Researcher: The target is a DUF3310 domain-containing protein from Fusobacterium: MQENPINPNHYKIIIKGNEYEVKDVIEAVIKDIKGIKAGYIFNVLKYVFRAEKKNKKQDYEKAREYLDYIINNYKEEE

The starting minibinder is: MSRRERVEARAQEAKRELDRADEAFDRVRSPESERRFRRAFRRFARAFDEYSALVGPEEARRYFERLVQPYLQ

A model of the two together, with the target as the first chain:
């Protein structure tokens, strides 16, 4: 079995000297969020976390699309 | 071909186009690629809302997580 160990720096985050994968941090945030909103939040955070290391303004624009959807479809009583 | 199977197929197709539009936007930063990304996103969101209504929030979340797990996009 061959694997391509692709793990770009823009998917790593350092917290008090320890390195974490961005996906694990995001999964901790959305762990108890229900429904497809969790997936949209995941993408918002992914694009924001990587923006300054990768696509800059474009990643913020992508995050905005996901966030606008969350806001426009948010139900206050859950 | 059940209604559920048709709705799932539409969500999958919308996700494939969203991925293509996302990559195109990364590669060529233009008003056209941005419009394609926005259009693909809206189509995906609508298709996935329909899927979520059919299968319920827990199943929809599990399916969505599988679609977004590869980080290289």
């Amino acid at each position: 079995m061959q694997e391509n160990p692709i793990n770009p720096n823009h998917y790593k985050i350092i917290i008090k000297g320890n390195e974490y994968e961005v996906k694990d941090v995001i999964e901790a945030v959305i762990k108890d969020i229900k429904g497809i909103k969790a997936g949209y939040i995941f993408n918002v955070l992914k694009y924001v976390f990587r923006a300054e290391k990768k696509n800059k303004k474009q990643d913020y624009e992508k995050a905005r699309e996901y966030l606008d959807y969350i806001i426009n479809n948010y139900k206050e009583e859950e | 071909m059940s209604r559920r199977e048709r709705v799932e197929a539409r969500a999958q197709e919308a996700k494939r186009e969203l991925d293509r539009a996302d990559e195109a936007f990364d590669r060529v930063r233009s008003p056209e690629s941005e419009r394609r990304f926005r259009r693909a996103f809206r189509r995906f969101a609508r298709a996935f809302d329909e899927y979520s209504a059919l299968v319920g929030p827990e199943e929809a979340r599990r399916y969505f997580e599988r679609l977004v797990q590869p980080y290289l996009q």

Modeller: Every structure and binding outcome here is computed rather than measured.

Researcher: What is the expected binding outcome of D26E+L72Y?

Modeller: Probably improved binding, making this the current lead. Binder Asp26 pairs with target Lys62 but sits near the target's negative Asp59. The longer Glu26 escapes that repulsion and reaches target Lys54 as well. In the binder's tail, Leu72 has no stable partner, whereas Tyr72 rests against target Tyr11, Lys23 and Phe42 and hydrogen-bonds to the Lys23 backbone. Either mutation could explain the gain.

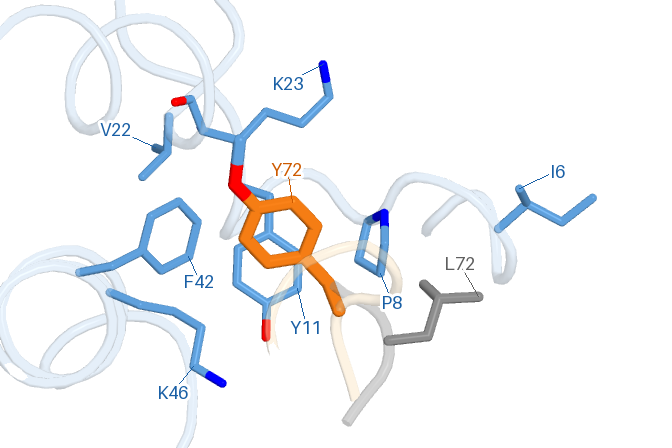
L72Y near target Tyr11, Lys23 and Phe42, with the old side chain gray, the new one orange and target residues blue. Here and below, any dashes link polar atoms that lie close in one sampled model; the discussion ignores those that don't recur across predictions.

Researcher: How would you categorise F37K+F48Y+S52K?

Modeller: Strongly affinity-reducing, by prediction. On the binder's second helix, Phe37 lies against target Lys62 and Glu65, while Phe48 meets target Ile36 and Ser52 grazes it. The candidate cannot be placed reliably, so its contacts are unknown. Positive charge may be unwelcome beside a lysine or a hydrophobic isoleucine.

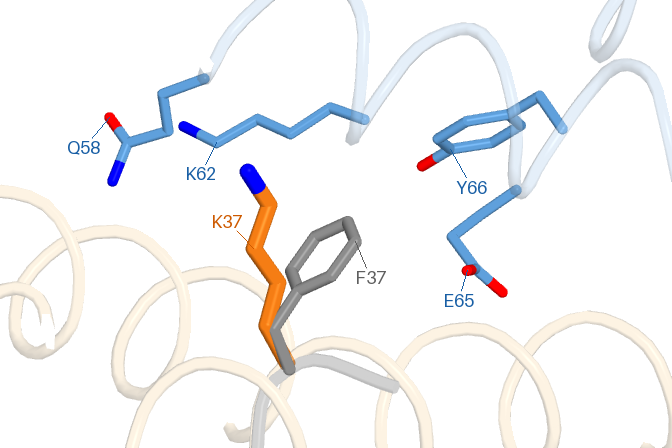
F37K, overlaid on the earlier pose, with target Lys62, Glu65 and Tyr66.

Researcher: Does A45M+F64M hurt binding?

Modeller: Yes, it is predicted to hurt. Binder Ala45 sits against target Tyr69, and Phe64, on the binder's third helix, covers target Gly39 and Tyr40. No dependable arrangement emerges with the methionines. One possibility is that position 45 lacks room for a long side chain.

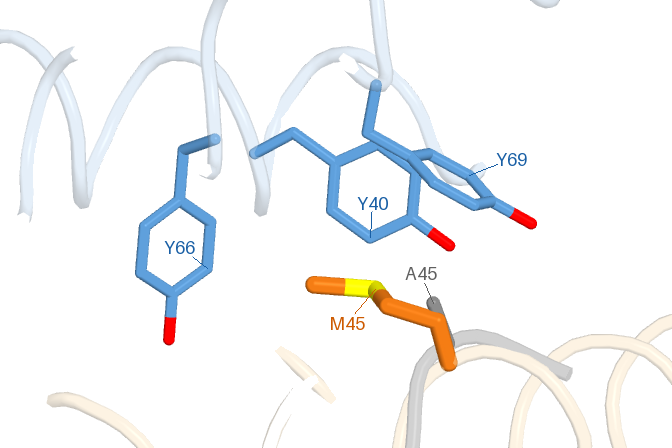
A45M with target Tyr40, Tyr66 and Tyr69.

Researcher: Does D22N+F41W+F64H outperform the current lead?

Modeller: No, it is predicted to underperform badly, and its placement is uncertain. Binder Asp22 forms a salt bridge with target Lys62, which neutral asparagine cannot do. Binder Phe41 nestles among target Glu65, Tyr66 and Tyr69, where tryptophan may be too bulky. Histidine also makes the ring facing target Gly39 more polar. These effects cannot be separated.

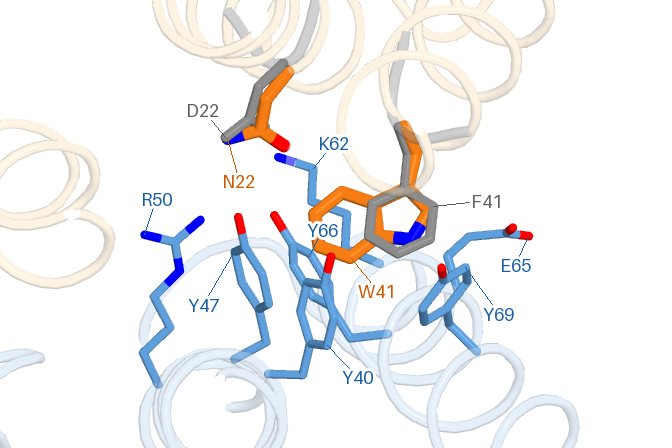
F41W and D22N, overlaid on the earlier pose, with target Tyr47, Lys62, Tyr66 and Tyr69.

Researcher: Should F64Q go into the affinity-maturation round?

Modeller: Yes; it seems to boost predicted binding and joins the current lead. Binder Phe64 simply lies over target Gly39 and Tyr40, whereas Gln64 fits against target Ile36 and Gly39 and hydrogen-bonds to the backbone of both. Glycine leaves the main chain accessible, which probably suits an amide better than a nonpolar ring.

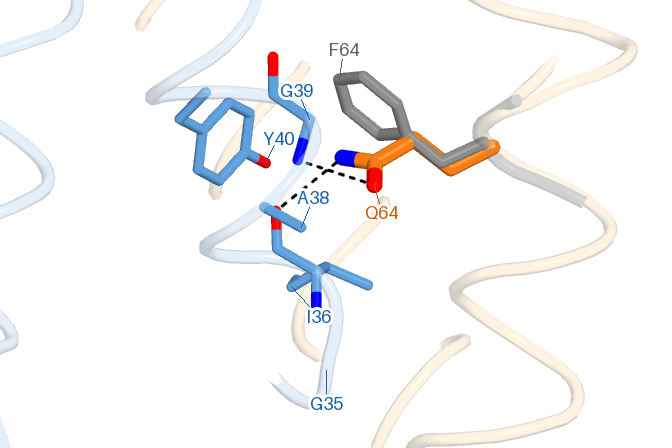
F64Q with target Ile36, Gly39 and Tyr40.

Researcher: What outcome is expected from Q73N?

Modeller: Probably unchanged binding, so the current lead stays. Neither amide holds a target contact at the binder's last position. A salt bridge from binder Arg42 to target Glu65 disappears without evident cost.

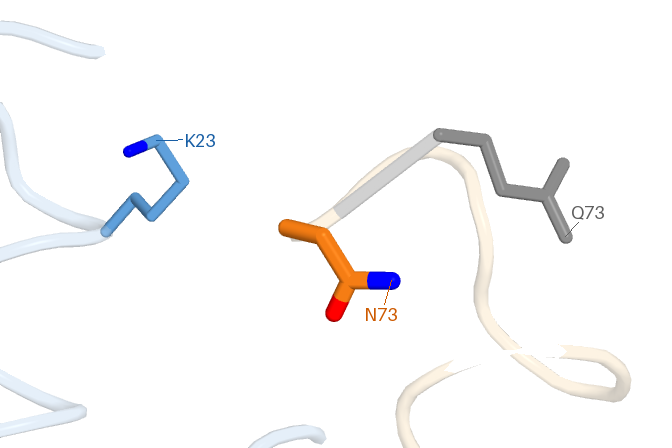
Q73N near target Lys23, with the old binder overlaid on the new pose.

Researcher: Is A45S affinity-enhancing, reducing or neutral?

Modeller: Affinity-neutral in the predictions, and it is not kept. Binder Ala45 touches target Tyr69 and shares a backbone hydrogen bond with it. Ser45 lacks that bond but touches both Tyr69 and Tyr40 of the target. A small side chain apparently fits here even with a hydroxyl.

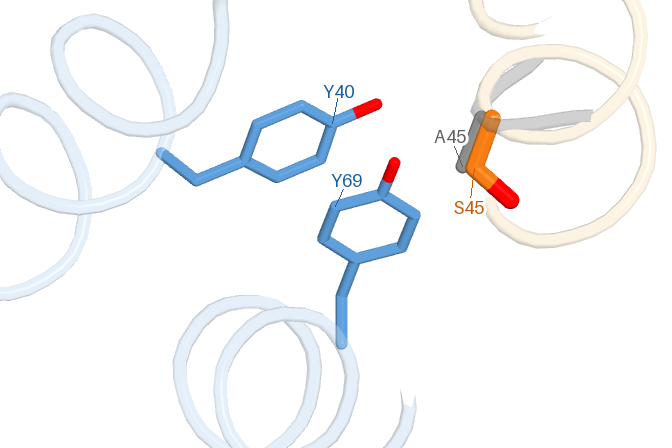
A45S with target Tyr40 and Tyr69.

Researcher: Does S52Q+Q69L+Q73N hurt binding?

Modeller: No, computed binding is essentially unchanged, and the current lead stands. Binder Gln52 keeps serine's contact with target Ile36 and adds a hydrogen bond to its backbone. Binder Leu69 loses a faint contact with target Phe42, while Asn73 brushes target Tyr11, Arg50 and Lys54. An extra hydrogen bond does not guarantee a net gain.

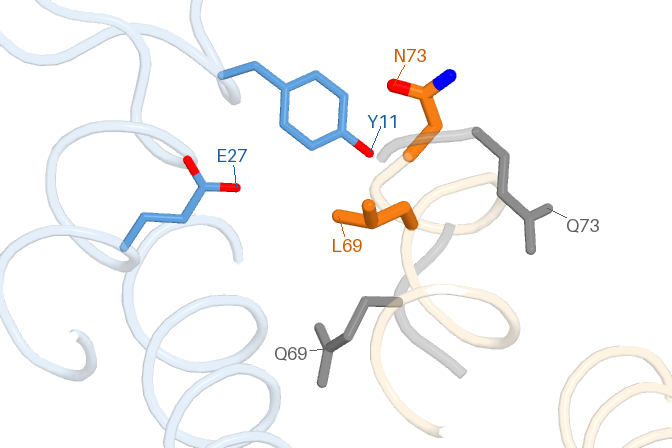
Q73N and Q69L near target Tyr11 and Glu27, with the old binder overlaid on the new pose.

Researcher: Does the E26L candidate outperform the current lead?

Modeller: No, its predicted binding is far weaker. Glu26, on the binder's first helix, forms a salt bridge with target Lys54 and a hydrogen bond with target Asn55. Leucine can make neither and only skims the surface. This lysine-rich patch appears to want a negative charge.

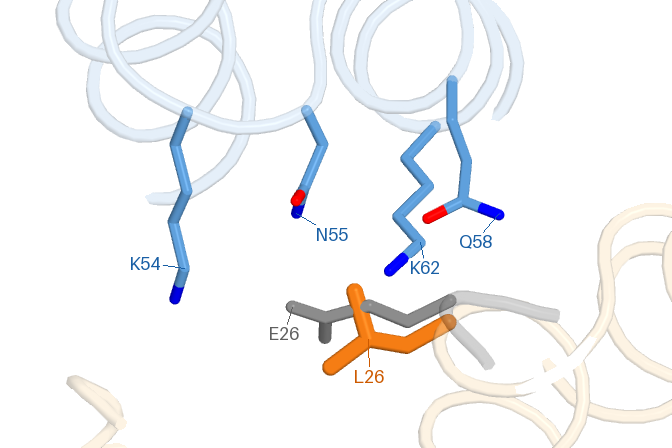
E26L with target Lys54, Asn55, Gln58 and Lys62.

Researcher: Should D22A+R27Q+Q64F be carried forward?

Modeller: No; it seems to undermine predicted binding severely. Binder Ala22 gives up the salt bridge to target Lys62, and restoring binder Phe64 removes the hydrogen bonds to the backbone of target Ile36 and Gly39. Binder position 27 has no lasting contact either way, so the other two mutations are likelier causes.

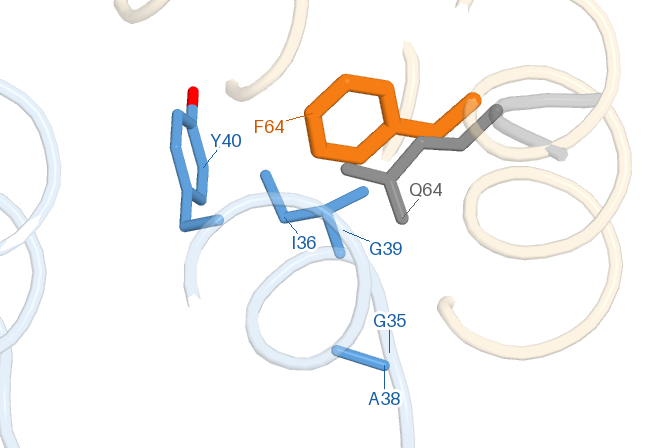
Q64F with target Ile36, Gly39 and Tyr40.

Researcher: What should we expect from F25L+D49F?

Modeller: Probably diminished binding, according to the predictions. Binder Leu25 preserves phenylalanine's contacts with target Gln58 and Lys62. Binder Asp49, however, hydrogen-bonds to target Tyr69, which Phe49 scarcely reaches. Losing that polar partner is a plausible cause, though contacts also shift elsewhere.

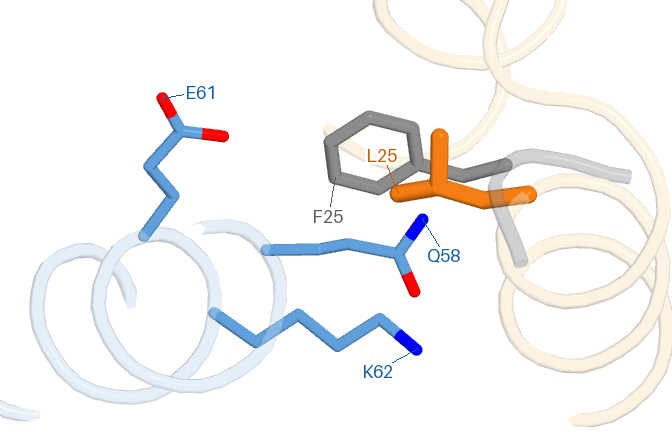
F25L with target Gln58, Glu61 and Lys62.

Researcher: Which category does D22A+Y72W fall into?

Modeller: Affinity-reducing, by a large predicted margin. Binder Trp72 trades tyrosine's hydrogen bond to target Glu27 for broader contact across target Tyr11, Val22, Lys23, Phe42 and Lys46. Binder Ala22 again loses the salt bridge to target Lys62. Both candidates carrying D22A fare badly, suggesting that the charge matters, although neither isolates it.

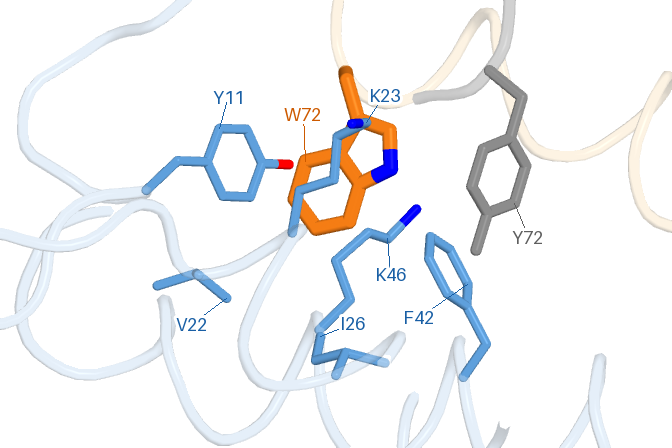
Y72W near target Tyr11, Lys23 and Phe42, with the old binder overlaid on the new pose.

Researcher: Does F25Q+F41N hurt binding?

Modeller: Yes, modelled binding suffers greatly, and no trustworthy complex emerges. Binder Phe25 leans on target Gln58 and Lys62, while binder Phe41 sits among target Tyr40, Glu65, Tyr66 and Tyr69. Smaller, polar amides probably cannot replace the nonpolar surface those rings bury.

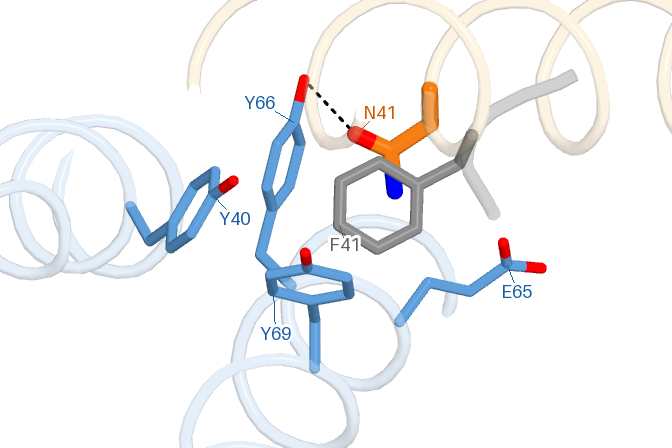
F41N with target Tyr40, Glu65, Tyr66 and Tyr69.

Researcher: Does S52Q+V68A+Q73N outperform the current lead?

Modeller: Yes, it is predicted to bind better and becomes the current lead. Binder Gln52 adds a hydrogen bond to the backbone of target Ile36, Ala68 drops valine's marginal contact with target Asn43, and binder Asn73 remains unengaged. Elsewhere, binder Arg29 gains a salt bridge to target Glu61. S52Q and Q73N are neutral alongside Q69L, so the combination seems to matter, but the contacts do not explain why.

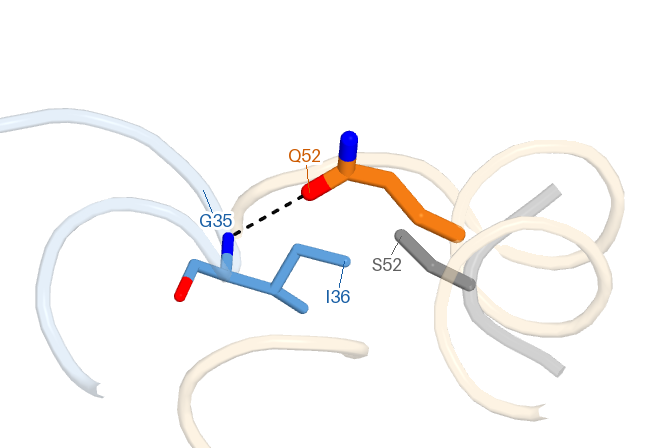
S52Q with target Gly35 and Ile36.

Researcher: Should Q69L go into affinity maturation?

Modeller: It is optional; predicted binding seems unaffected, and it is left out. Binder Gln69 has no regular partner, and leucine only grazes target Gly39 and Asn43, probably burying too little surface to matter.

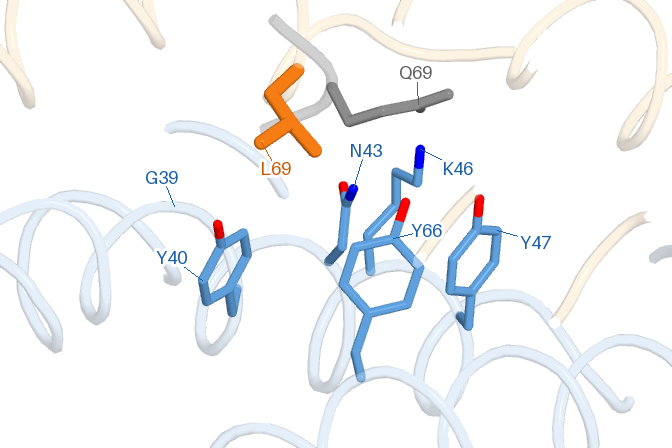
Q69L with target Gly39, Tyr40 and Asn43.

Researcher: What is the expected outcome of E26D+E65L?

Modeller: Binding is expected to diminish. The shorter binder Asp26 keeps target Asn55 and Lys62, but loses Lys54 and lies near the target's Asp59. Binder Leu65 finds target Ile30 and Phe42, where glutamate has no stable contact, yet binder Gln64 loses its hydrogen bond to target Ile36. Either mutation could carry the cost.

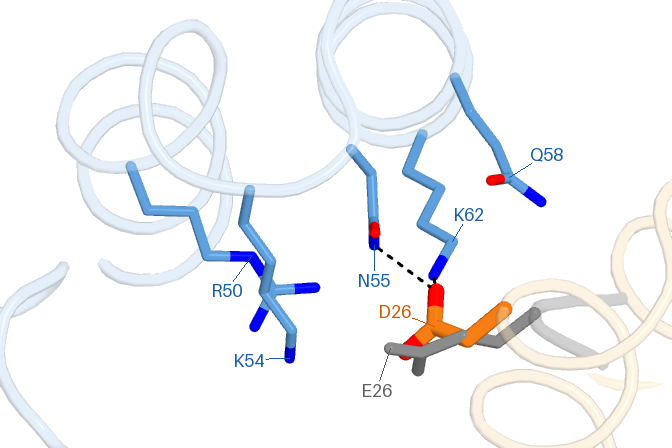
E26D with target Lys54, Asn55 and Lys62.

Researcher: How would you classify E26D+D49K?

Modeller: Affinity-reducing, as computed. Binder Asp26 again exchanges attraction to target Lys54 for repulsion from target Asp59. Binder Lys49 also gives up aspartate's hydrogen bond to target Tyr69, so polar contacts are lost on two helices.

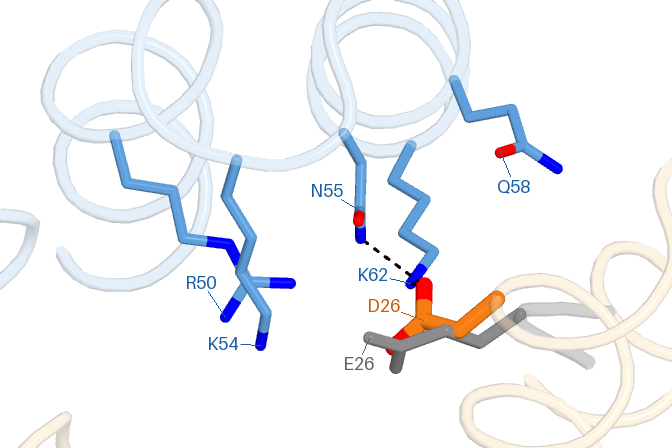
E26D beside target Arg50, Lys54, Asn55 and Lys62.

Researcher: Does D49K alone hurt binding?

Modeller: Yes, it lowers predicted binding by itself. Binder Asp49 rests against target Tyr69 and hydrogen-bonds to it, whereas lysine makes only glancing contact with target Ile36, Tyr69 and Asn73. The salt bridge from binder Arg38 to target Glu65 also goes. A short acceptor for the tyrosine hydroxyl seems preferable, which also fits the D49F candidate.

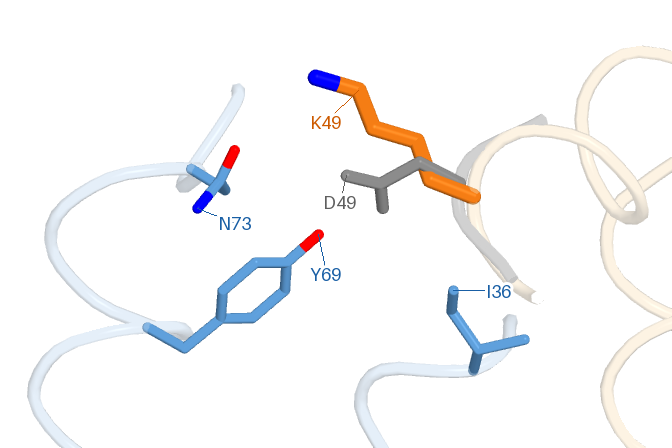
D49K with target Ile36, Tyr69 and Asn73.

Researcher: Does E26D+D49K+E65L outperform the current lead?

Modeller: No, it is predicted to underperform. Binder Leu65 again meets target Ile30 and Phe42, but binder Asp26 misses target Lys54, and binder Lys49 and Gln64 lack the hydrogen bonds to target Tyr69 and Ile36, respectively. The added hydrophobic contact apparently does not compensate.

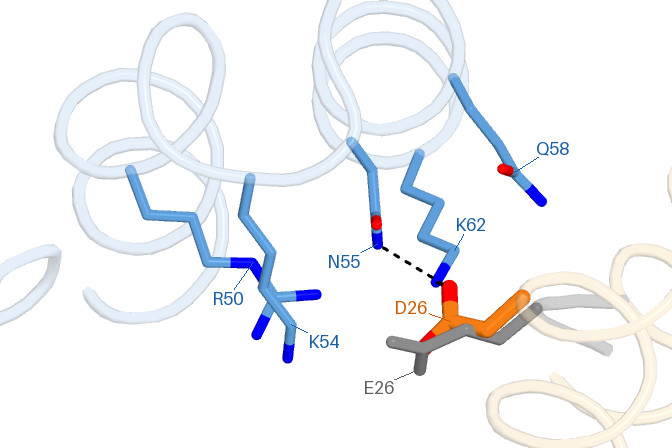
E26D among target Lys54, Asn55, Gln58 and Lys62.

Researcher: Which design is best overall?

Modeller: The one carrying D26E+S52Q+F64Q+V68A+L72Y+Q73N, predicted to bind far better than the start, with a confidently modelled interface: MSRRERVEARAQEAKRELDRADEAFERVRSPESERRFRRAFRRFARAFDEYQALVGPEEARRYQERLAQPYYN

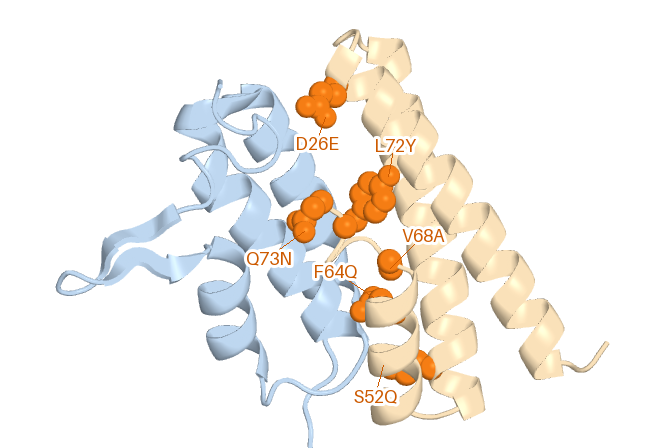
The final complex, with the target pale blue, the binder pale orange and side chains that differ from the start as orange spheres.

Researcher: What does this target want from a binder?

Modeller: The predictions favor acids on the binder's first helix: Asp22 facing target Lys62, and Glu26, long enough to reach both Lys54 and Lys62 of the target. They favor keeping the binder's aromatic face of Phe25, Phe37, Phe41 and Phe48, with Phe41 among the target's tyrosines, although those rings are only changed in combinations. Beside target Tyr69, they favor a small residue at binder position 45 and aspartate at 49. The backbone around target Ile36 suits glutamine at binder position 64 and, less certainly, 52.

Binder positions 69 and 73 tolerate the substitutions tried. Binder Tyr72 arrives with an improvement but holds no steady contact in the final complex, so its role is uncertain. The predictions argue against removing the acids at binder positions 22, 26 and 49, replacing the central rings with polar side chains, or giving up salt bridges and hydrogen bonds for more hydrophobic contact.